Researcher: How does an antibody grip a mostly helical surface where exposed leucines lie among charged and amide side chains? It has to cover the greasy parts while giving the polar groups partners to replace water. Our target is the GIY-YIG domain of UvrABC system protein C from Staphylococcus epidermidis.

The target sequence is: LEPGCYLMKDRNDQVIYVGKAKRLRNRLRSYFTGAHDAKTTRLVGEIRNFEFIVTSSETESLLLELNLIKQYQPRYNI

The starting antibody Fv is: VH: QVQLVQSGAEVKKPGASVKVSCKAFGYTFTLYSIHWVRQAPGQGLEWVGWILPKIGITNYAQKFQGRVTMTRDTSISTAYMELSRLRSDDTAVYYCARDNLRNRGLIIWGQGTMVTVSS VL: DIQMTQSPSSVSASVGDRVTIACRASESISNYLNWYQQRPGKAPQLLIYAASSLQSGVPSRFSGSGSGTDFTLTINSLQPEDFATYYCQQNRLFPETFGGGTKLEIK

Modeller: All structures and outcomes here come from computation, not measurement. Numbering is sequential along each chain, with antibody residues marked VH or VL.

Researcher: What does VH L52W do?

Modeller: Predicted affinity is far lower. VH Leu52, in CDR-H2, rests against target Asn67, and with tryptophan there is no reliable binding pose. The double ring may be too bulky for that space.

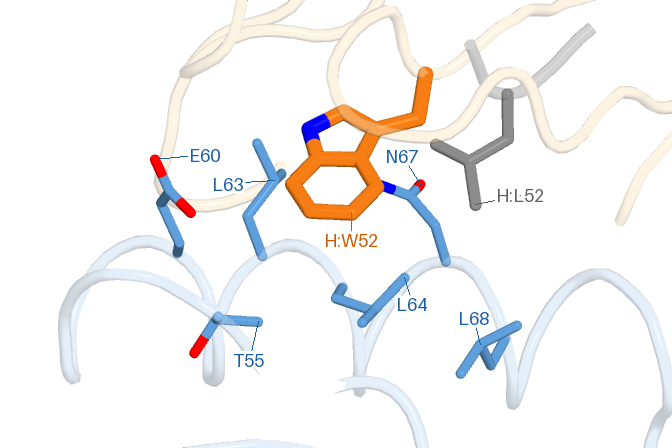
VH L52W, with the old side chain gray, the new one orange, and target residues including Leu64 and Asn67 blue. In every panel, a dashed line is a polar contact in that particular model; the text follows the consensus of the predictions, so the two can differ.

Researcher: And VH K54Y+D99E+R104P+L106S?

Modeller: The modelled interaction gets much stronger, and this becomes the working design. VH Lys54 forms a salt bridge with target Glu60 and a hydrogen bond to the backbone of target Val54. Tyrosine hydrogen-bonds to Glu60 instead and lays its ring against target Ile53 and Leu64, suiting both sides of the site's chemistry.

VH Asp99 only grazes target Asn67, whereas the longer glutamate makes a salt bridge with target Lys70. VH positions 104 and 106 have no steady contact before or after. Nearby, VH Leu101 moves from target Leu63 to Leu66 and Asn67, and VH Arg102 takes over Leu63. No single mutation can be given the credit.

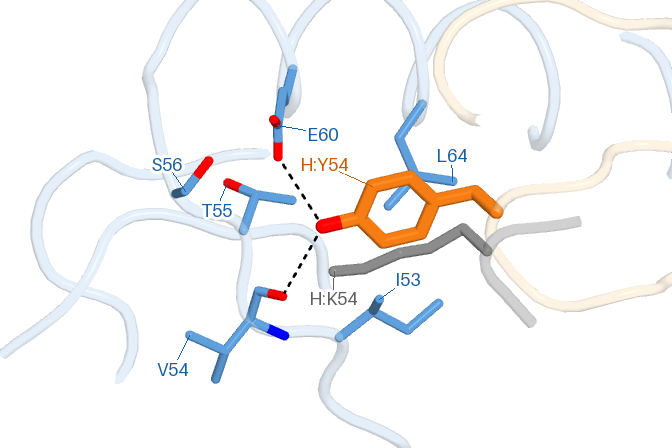
VH K54Y beside target Ile53, Val54, Glu60 and Leu64.

Researcher: What about VH W50H?

Modeller: Predicted affinity is about the same, so tryptophan stays. VH Trp50 lies against target Asn67 and Gln71, while histidine just brushes Gln71. VH Thr58 loses its backbone hydrogen bond to that glutamine, but VH Ile57 gains contact with target Tyr72, perhaps compensating.

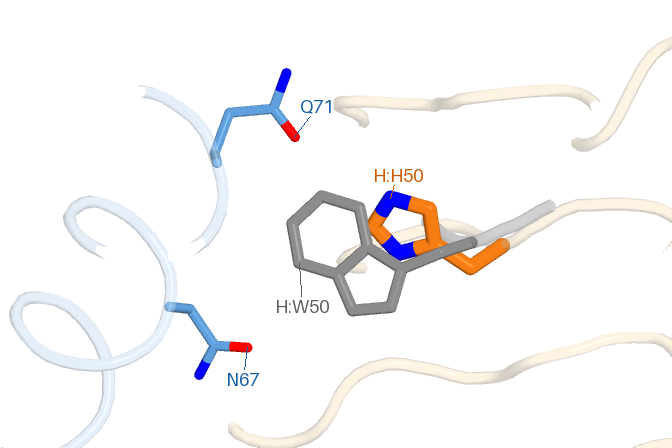
VH W50H with target Asn67 and Gln71.

Researcher: How does VH Y54S fare?

Modeller: The predicted effect is strongly negative, with no dependable pose. Serine keeps a hydroxyl but is probably too short to bond with target Glu60 while also covering Ile53 and Leu64, as tyrosine does.

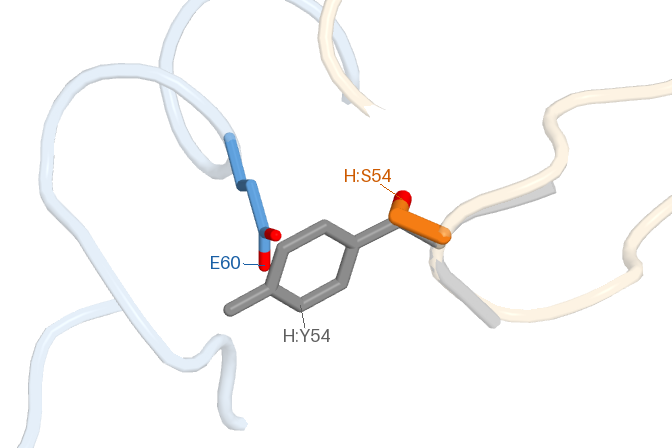
VH Y54S near target Glu60, with the binders superimposed.

Researcher: Take VH Y32A+Y54K+T58L+L101W.

Modeller: The modelled interaction gets far weaker, and the antibody cannot be placed reliably. The mutations alter the VH Tyr54 patch, VH Tyr32 against target Leu63, VH Thr58 at target Gln71, and VH Leu101 against target Leu66, Asn67 and Lys70. Their effects cannot be separated.

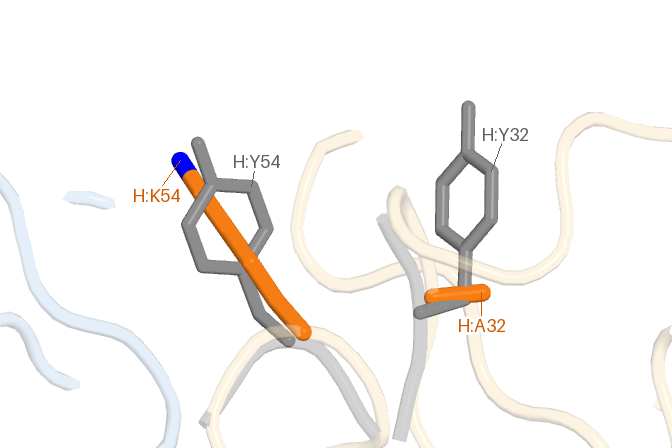
VH Y54K and Y32A, with the binders superimposed.

Researcher: What happens with VL E96Y?

Modeller: Predicted affinity is slightly higher, and the mutation joins the working design. The salt bridge from VL Glu96 to target Lys70 becomes a tyrosine hydrogen bond. That lysine also gains a bond to the VL Arg92 backbone and loses its bridge to VH Glu99, while VH Trp50 leaves target Asn67. Lys70 seems to accept neutral oxygens as well as charged ones.

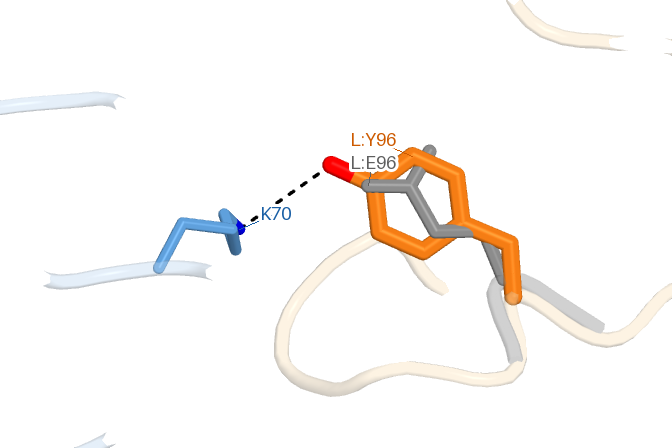
VL E96Y with target Lys70.

Researcher: And VH T58L+L101S with VL F94A?

Modeller: This has a large negative predicted effect and yields no trustworthy pose. VH Leu101 and VL Phe94 together cover target Leu66, Asn67, Lys70 and Gln71, so shrinking both plausibly removes too much packing. The change at VH Thr58, whose backbone bonds to target Gln71, may contribute.

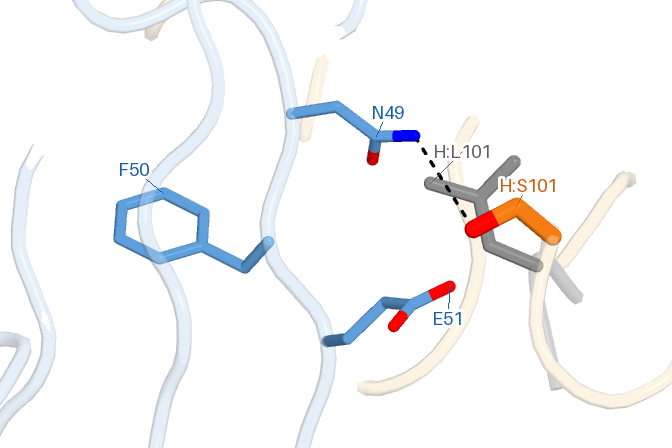
VH L101S with target Asn49, Phe50 and Glu51, the binders superimposed.

Researcher: What of VH N103D+I107T with VL L93I?

Modeller: The modelled interaction is essentially unchanged, and the variant is not kept. Neither VH position steadily contacts the target before or after. VL Leu93 leans on target Gln73, which isoleucine hardly reaches. VH Tyr54 and Arg102 also lose some contacts, so the contacts do not explain the even result.

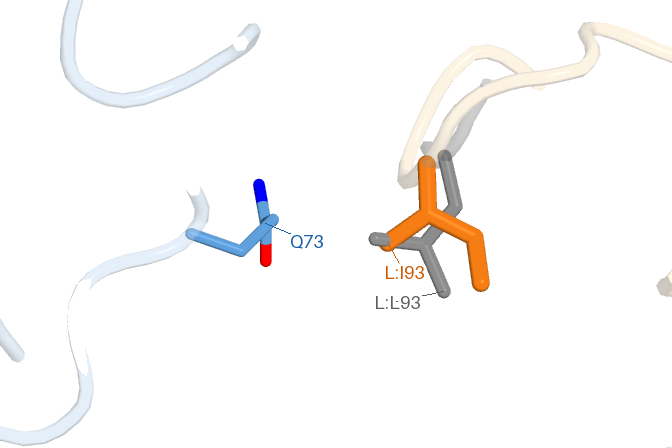
VL L93I with target Gln73.

Researcher: What does VH W50L give?

Modeller: Much lower predicted affinity, and no settled pose. VH Trp50 sits against target Gln71 in the working design. Since histidine is tolerated in the earlier variant, a flat aromatic ring may matter more here than hydrophobicity alone.

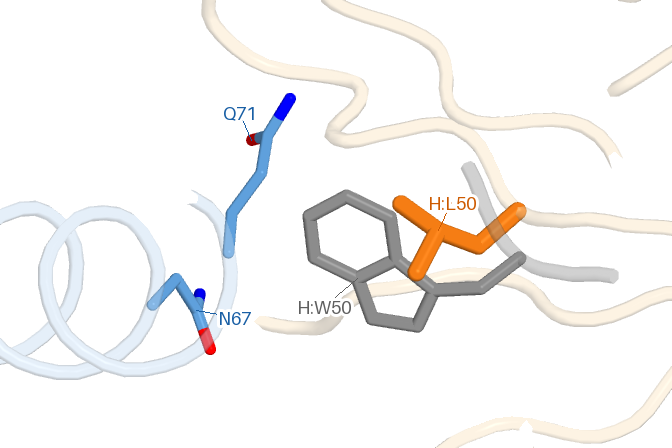
VH W50L with target Asn67 and Gln71.

Researcher: And VH L31R?

Modeller: The modelled interaction becomes much weaker. VH Leu31 nestles against target Glu60 and Leu63. Arginine could in principle pair with the glutamate, but no convincing pose emerges, suggesting that compact nonpolar packing suits this spot better.

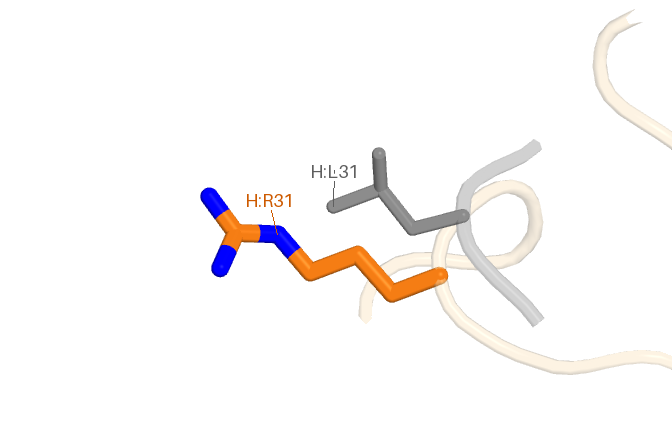
VH L31R, with the binders superimposed.

Researcher: Consider VH Y32D+S33L+I34F with VL L93F.

Modeller: Predicted affinity is far lower, and the antibody sits differently. VH position 32 loses target Leu63, position 33 trades a faint touch on target Asn67 for contact with Leu62, and position 34 remains out of contact. VL position 93 leaves target Gln73 for Pro3, Lys22 and Glu58. These new contacts reflect another pose, and no one mutation can be blamed.

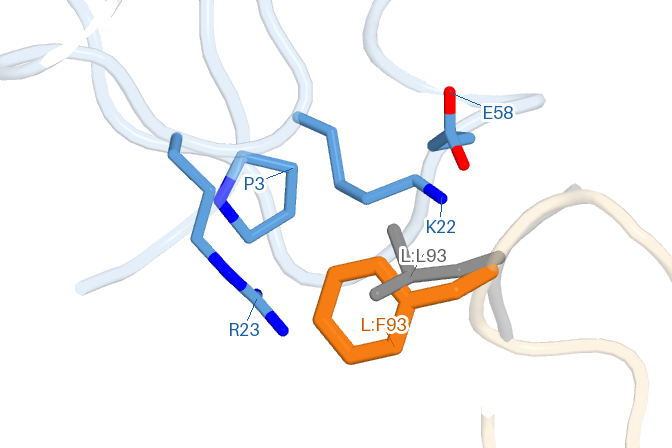
VL L93F with target Pro3, Lys22 and Glu58, the binders superimposed.

Researcher: How about VH W50A+N59H+L101Y with VL F94Q?

Modeller: The predicted effect is large and negative. VH Trp50's packing and VH Asn59's hydrogen bond at target Gln71 both fade to glancing contacts. VH Tyr101 keeps target Leu66 and Lys70 but loses Asn67. VL Gln94 replaces ring packing at target Lys70 and Gln71 with hydrogen bonds to Gln71 and Gln73. The new polar bonds apparently do not repay the lost packing.

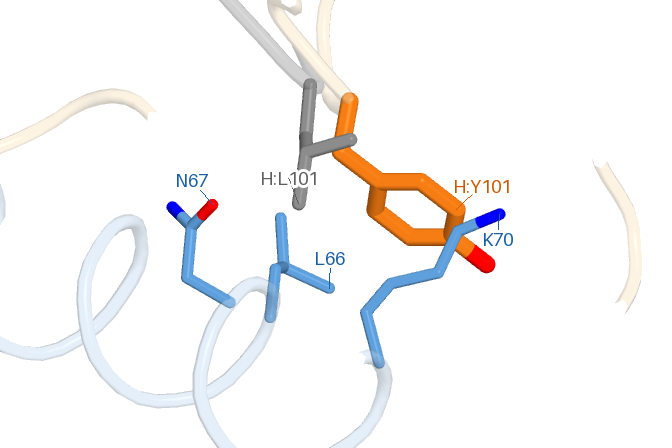
VH L101Y with target Leu66, Asn67 and Lys70.

Researcher: What does VH Y32L do?

Modeller: It makes the modelled interaction far weaker, leaving the pose uncertain. VH Tyr32 lies against target Leu63, which would seem a natural partner for leucine. The branched shape may fit poorly, but the contacts do not settle it.

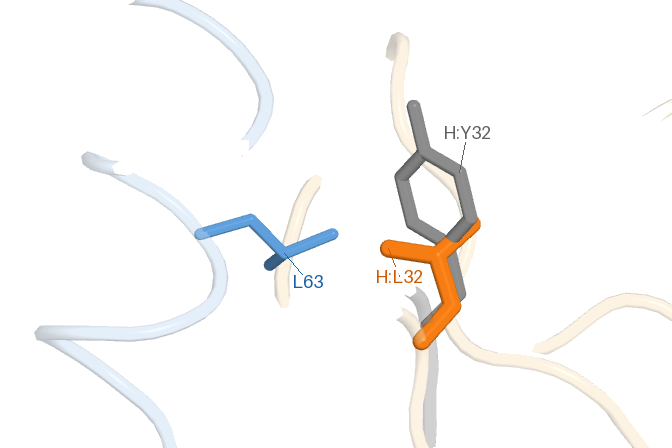
VH Y32L near target Leu63, with the binders superimposed.

Researcher: And VH Y54N+I55L+R102S+S106N?

Modeller: Predicted affinity is much lower, with no reliable placement. In the working design, VH Tyr54 and Ile55 both cover target Ile53, VH Arg102 lies along target Leu62, Leu63 and Leu66, and VH Ser106 has no steady contact. Shortening the tyrosine and arginine may uncover nonpolar surface, though neither change is isolated.

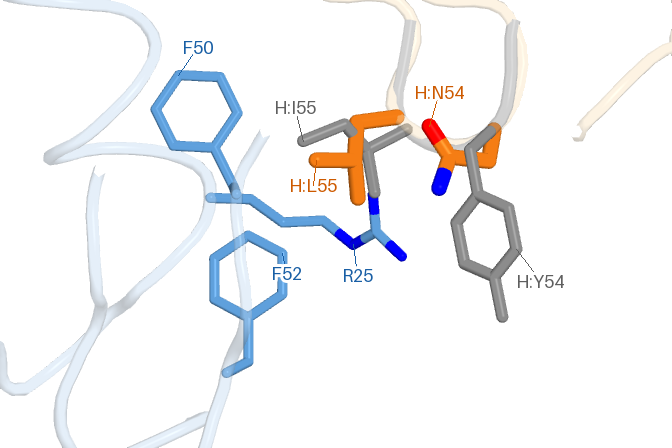
VH Y54N and I55L with target Arg25, Phe50 and Phe52, the binders superimposed.

Researcher: What about VH L101Y alone?

Modeller: Its predicted effect is strongly negative. Tyrosine meets the same target residues as leucine: Leu66, Asn67 and Lys70. Elsewhere, despite some gains, VH Leu31, Tyr32 and Tyr54 lose target Glu60, Leu63 and Ile53, respectively. The larger ring may nudge the other loops out of register.

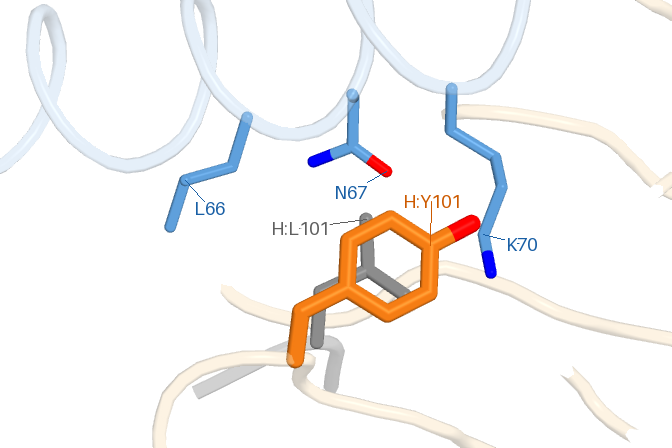
VH L101Y beside target Leu66, Asn67 and Lys70.

Researcher: And VH Y32D+I107T with VL Y96E?

Modeller: The modelled interaction gets slightly stronger, making this the working design. VH Asp32 only skims target Leu63, where tyrosine packs, but VH Asn100 now covers it. VH position 107 stays out of contact, and VL Glu96 turns the hydrogen bond to target Lys70 back into a salt bridge.

VH Leu31 gains target Leu64 and VH Trp50 regains target Asn67. Meanwhile VH Tyr54 loses its bond to target Glu60, and target Lys70 loses VH Leu101 and its bond to VL Arg92. The gain belongs to the combination, though it shows that VH position 32 can do without a ring.

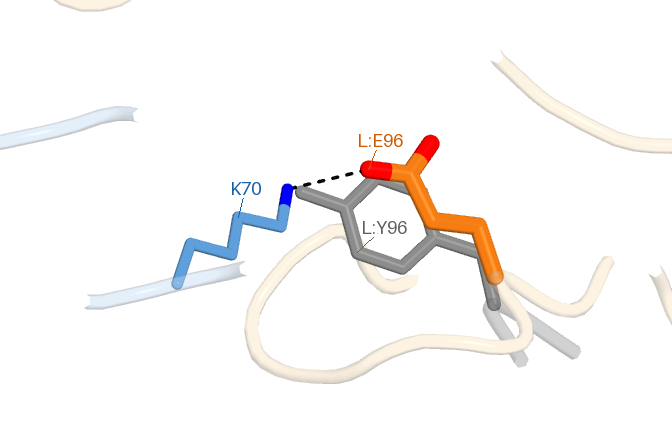
VL Y96E with target Lys70.

Researcher: What comes of VH L31N+L101W with VL R92E+F94Y?

Modeller: Far lower predicted affinity, without a credible pose. VL Arg92 scarcely meets target Lys70, but the others all supply packing: VH Leu31 against target Glu60, Leu63 and Leu64, VH Leu101 against Leu66 and Asn67, and VL Phe94 against Lys70 and Gln71. Excess bulk at VH position 101 is one plausible cause, given the tyrosine result.

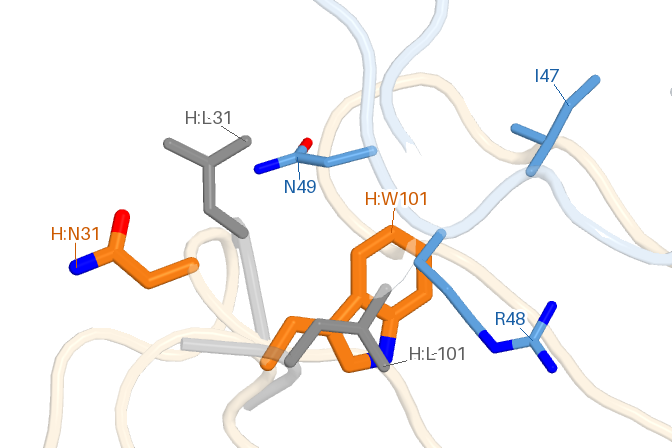
VH L101W and L31N with target Ile47, Arg48 and Asn49, the binders superimposed.

Researcher: Which design is best overall?

Modeller: The one carrying VH Y32D+K54Y+D99E+R104P+L106S+I107T, with VL back at its starting sequence. Its predicted affinity is far higher than the starting design's, and its interface is modelled with confidence.

Its sequence is: VH: QVQLVQSGAEVKKPGASVKVSCKAFGYTFTLDSIHWVRQAPGQGLEWVGWILPYIGITNYAQKFQGRVTMTRDTSISTAYMELSRLRSDDTAVYYCARENLRNPGSTIWGQGTMVTVSS VL: DIQMTQSPSSVSASVGDRVTIACRASESISNYLNWYQQRPGKAPQLLIYAASSLQSGVPSRFSGSGSGTDFTLTINSLQPEDFATYYCQQNRLFPETFGGGTKLEIK

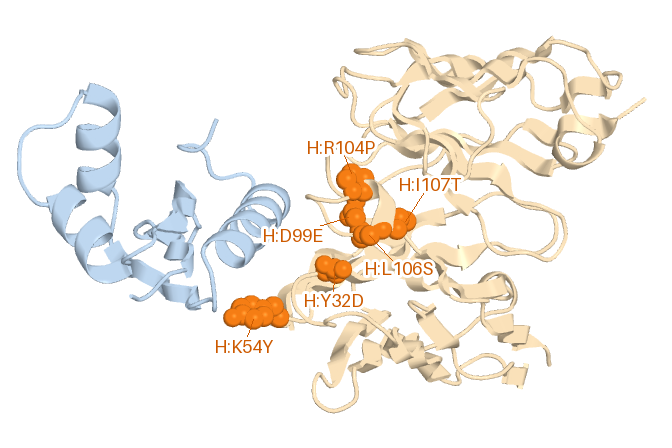
The whole final complex, with the target pale blue, the binder pale orange, and side chains that differ from the start as orange spheres.

Researcher: So what does this target want from a binder?

Modeller: The predictions favor closely fitted packing over the target's nonpolar surface: tyrosine at VH 54 for Ile53 and Leu64, and leucines at VH 31 and 101 along the helix, with VH Arg102 covering neighboring leucines. Around target Asn67 and Gln71, they favor leucine at VH 52 and an aromatic ring at VH 50. The best design also keeps VL Phe94 and hydrogen bonds from VH Thr58 and Asn59, though none is tested alone. Target Lys70 takes an oxygen-bearing partner at VL 96, either glutamate or tyrosine.

They disfavor large rings at VH 52 and 101, serine at VH 54, arginine at VH 31, leucine at VH 32 or 50, and shrinking several packing side chains at once.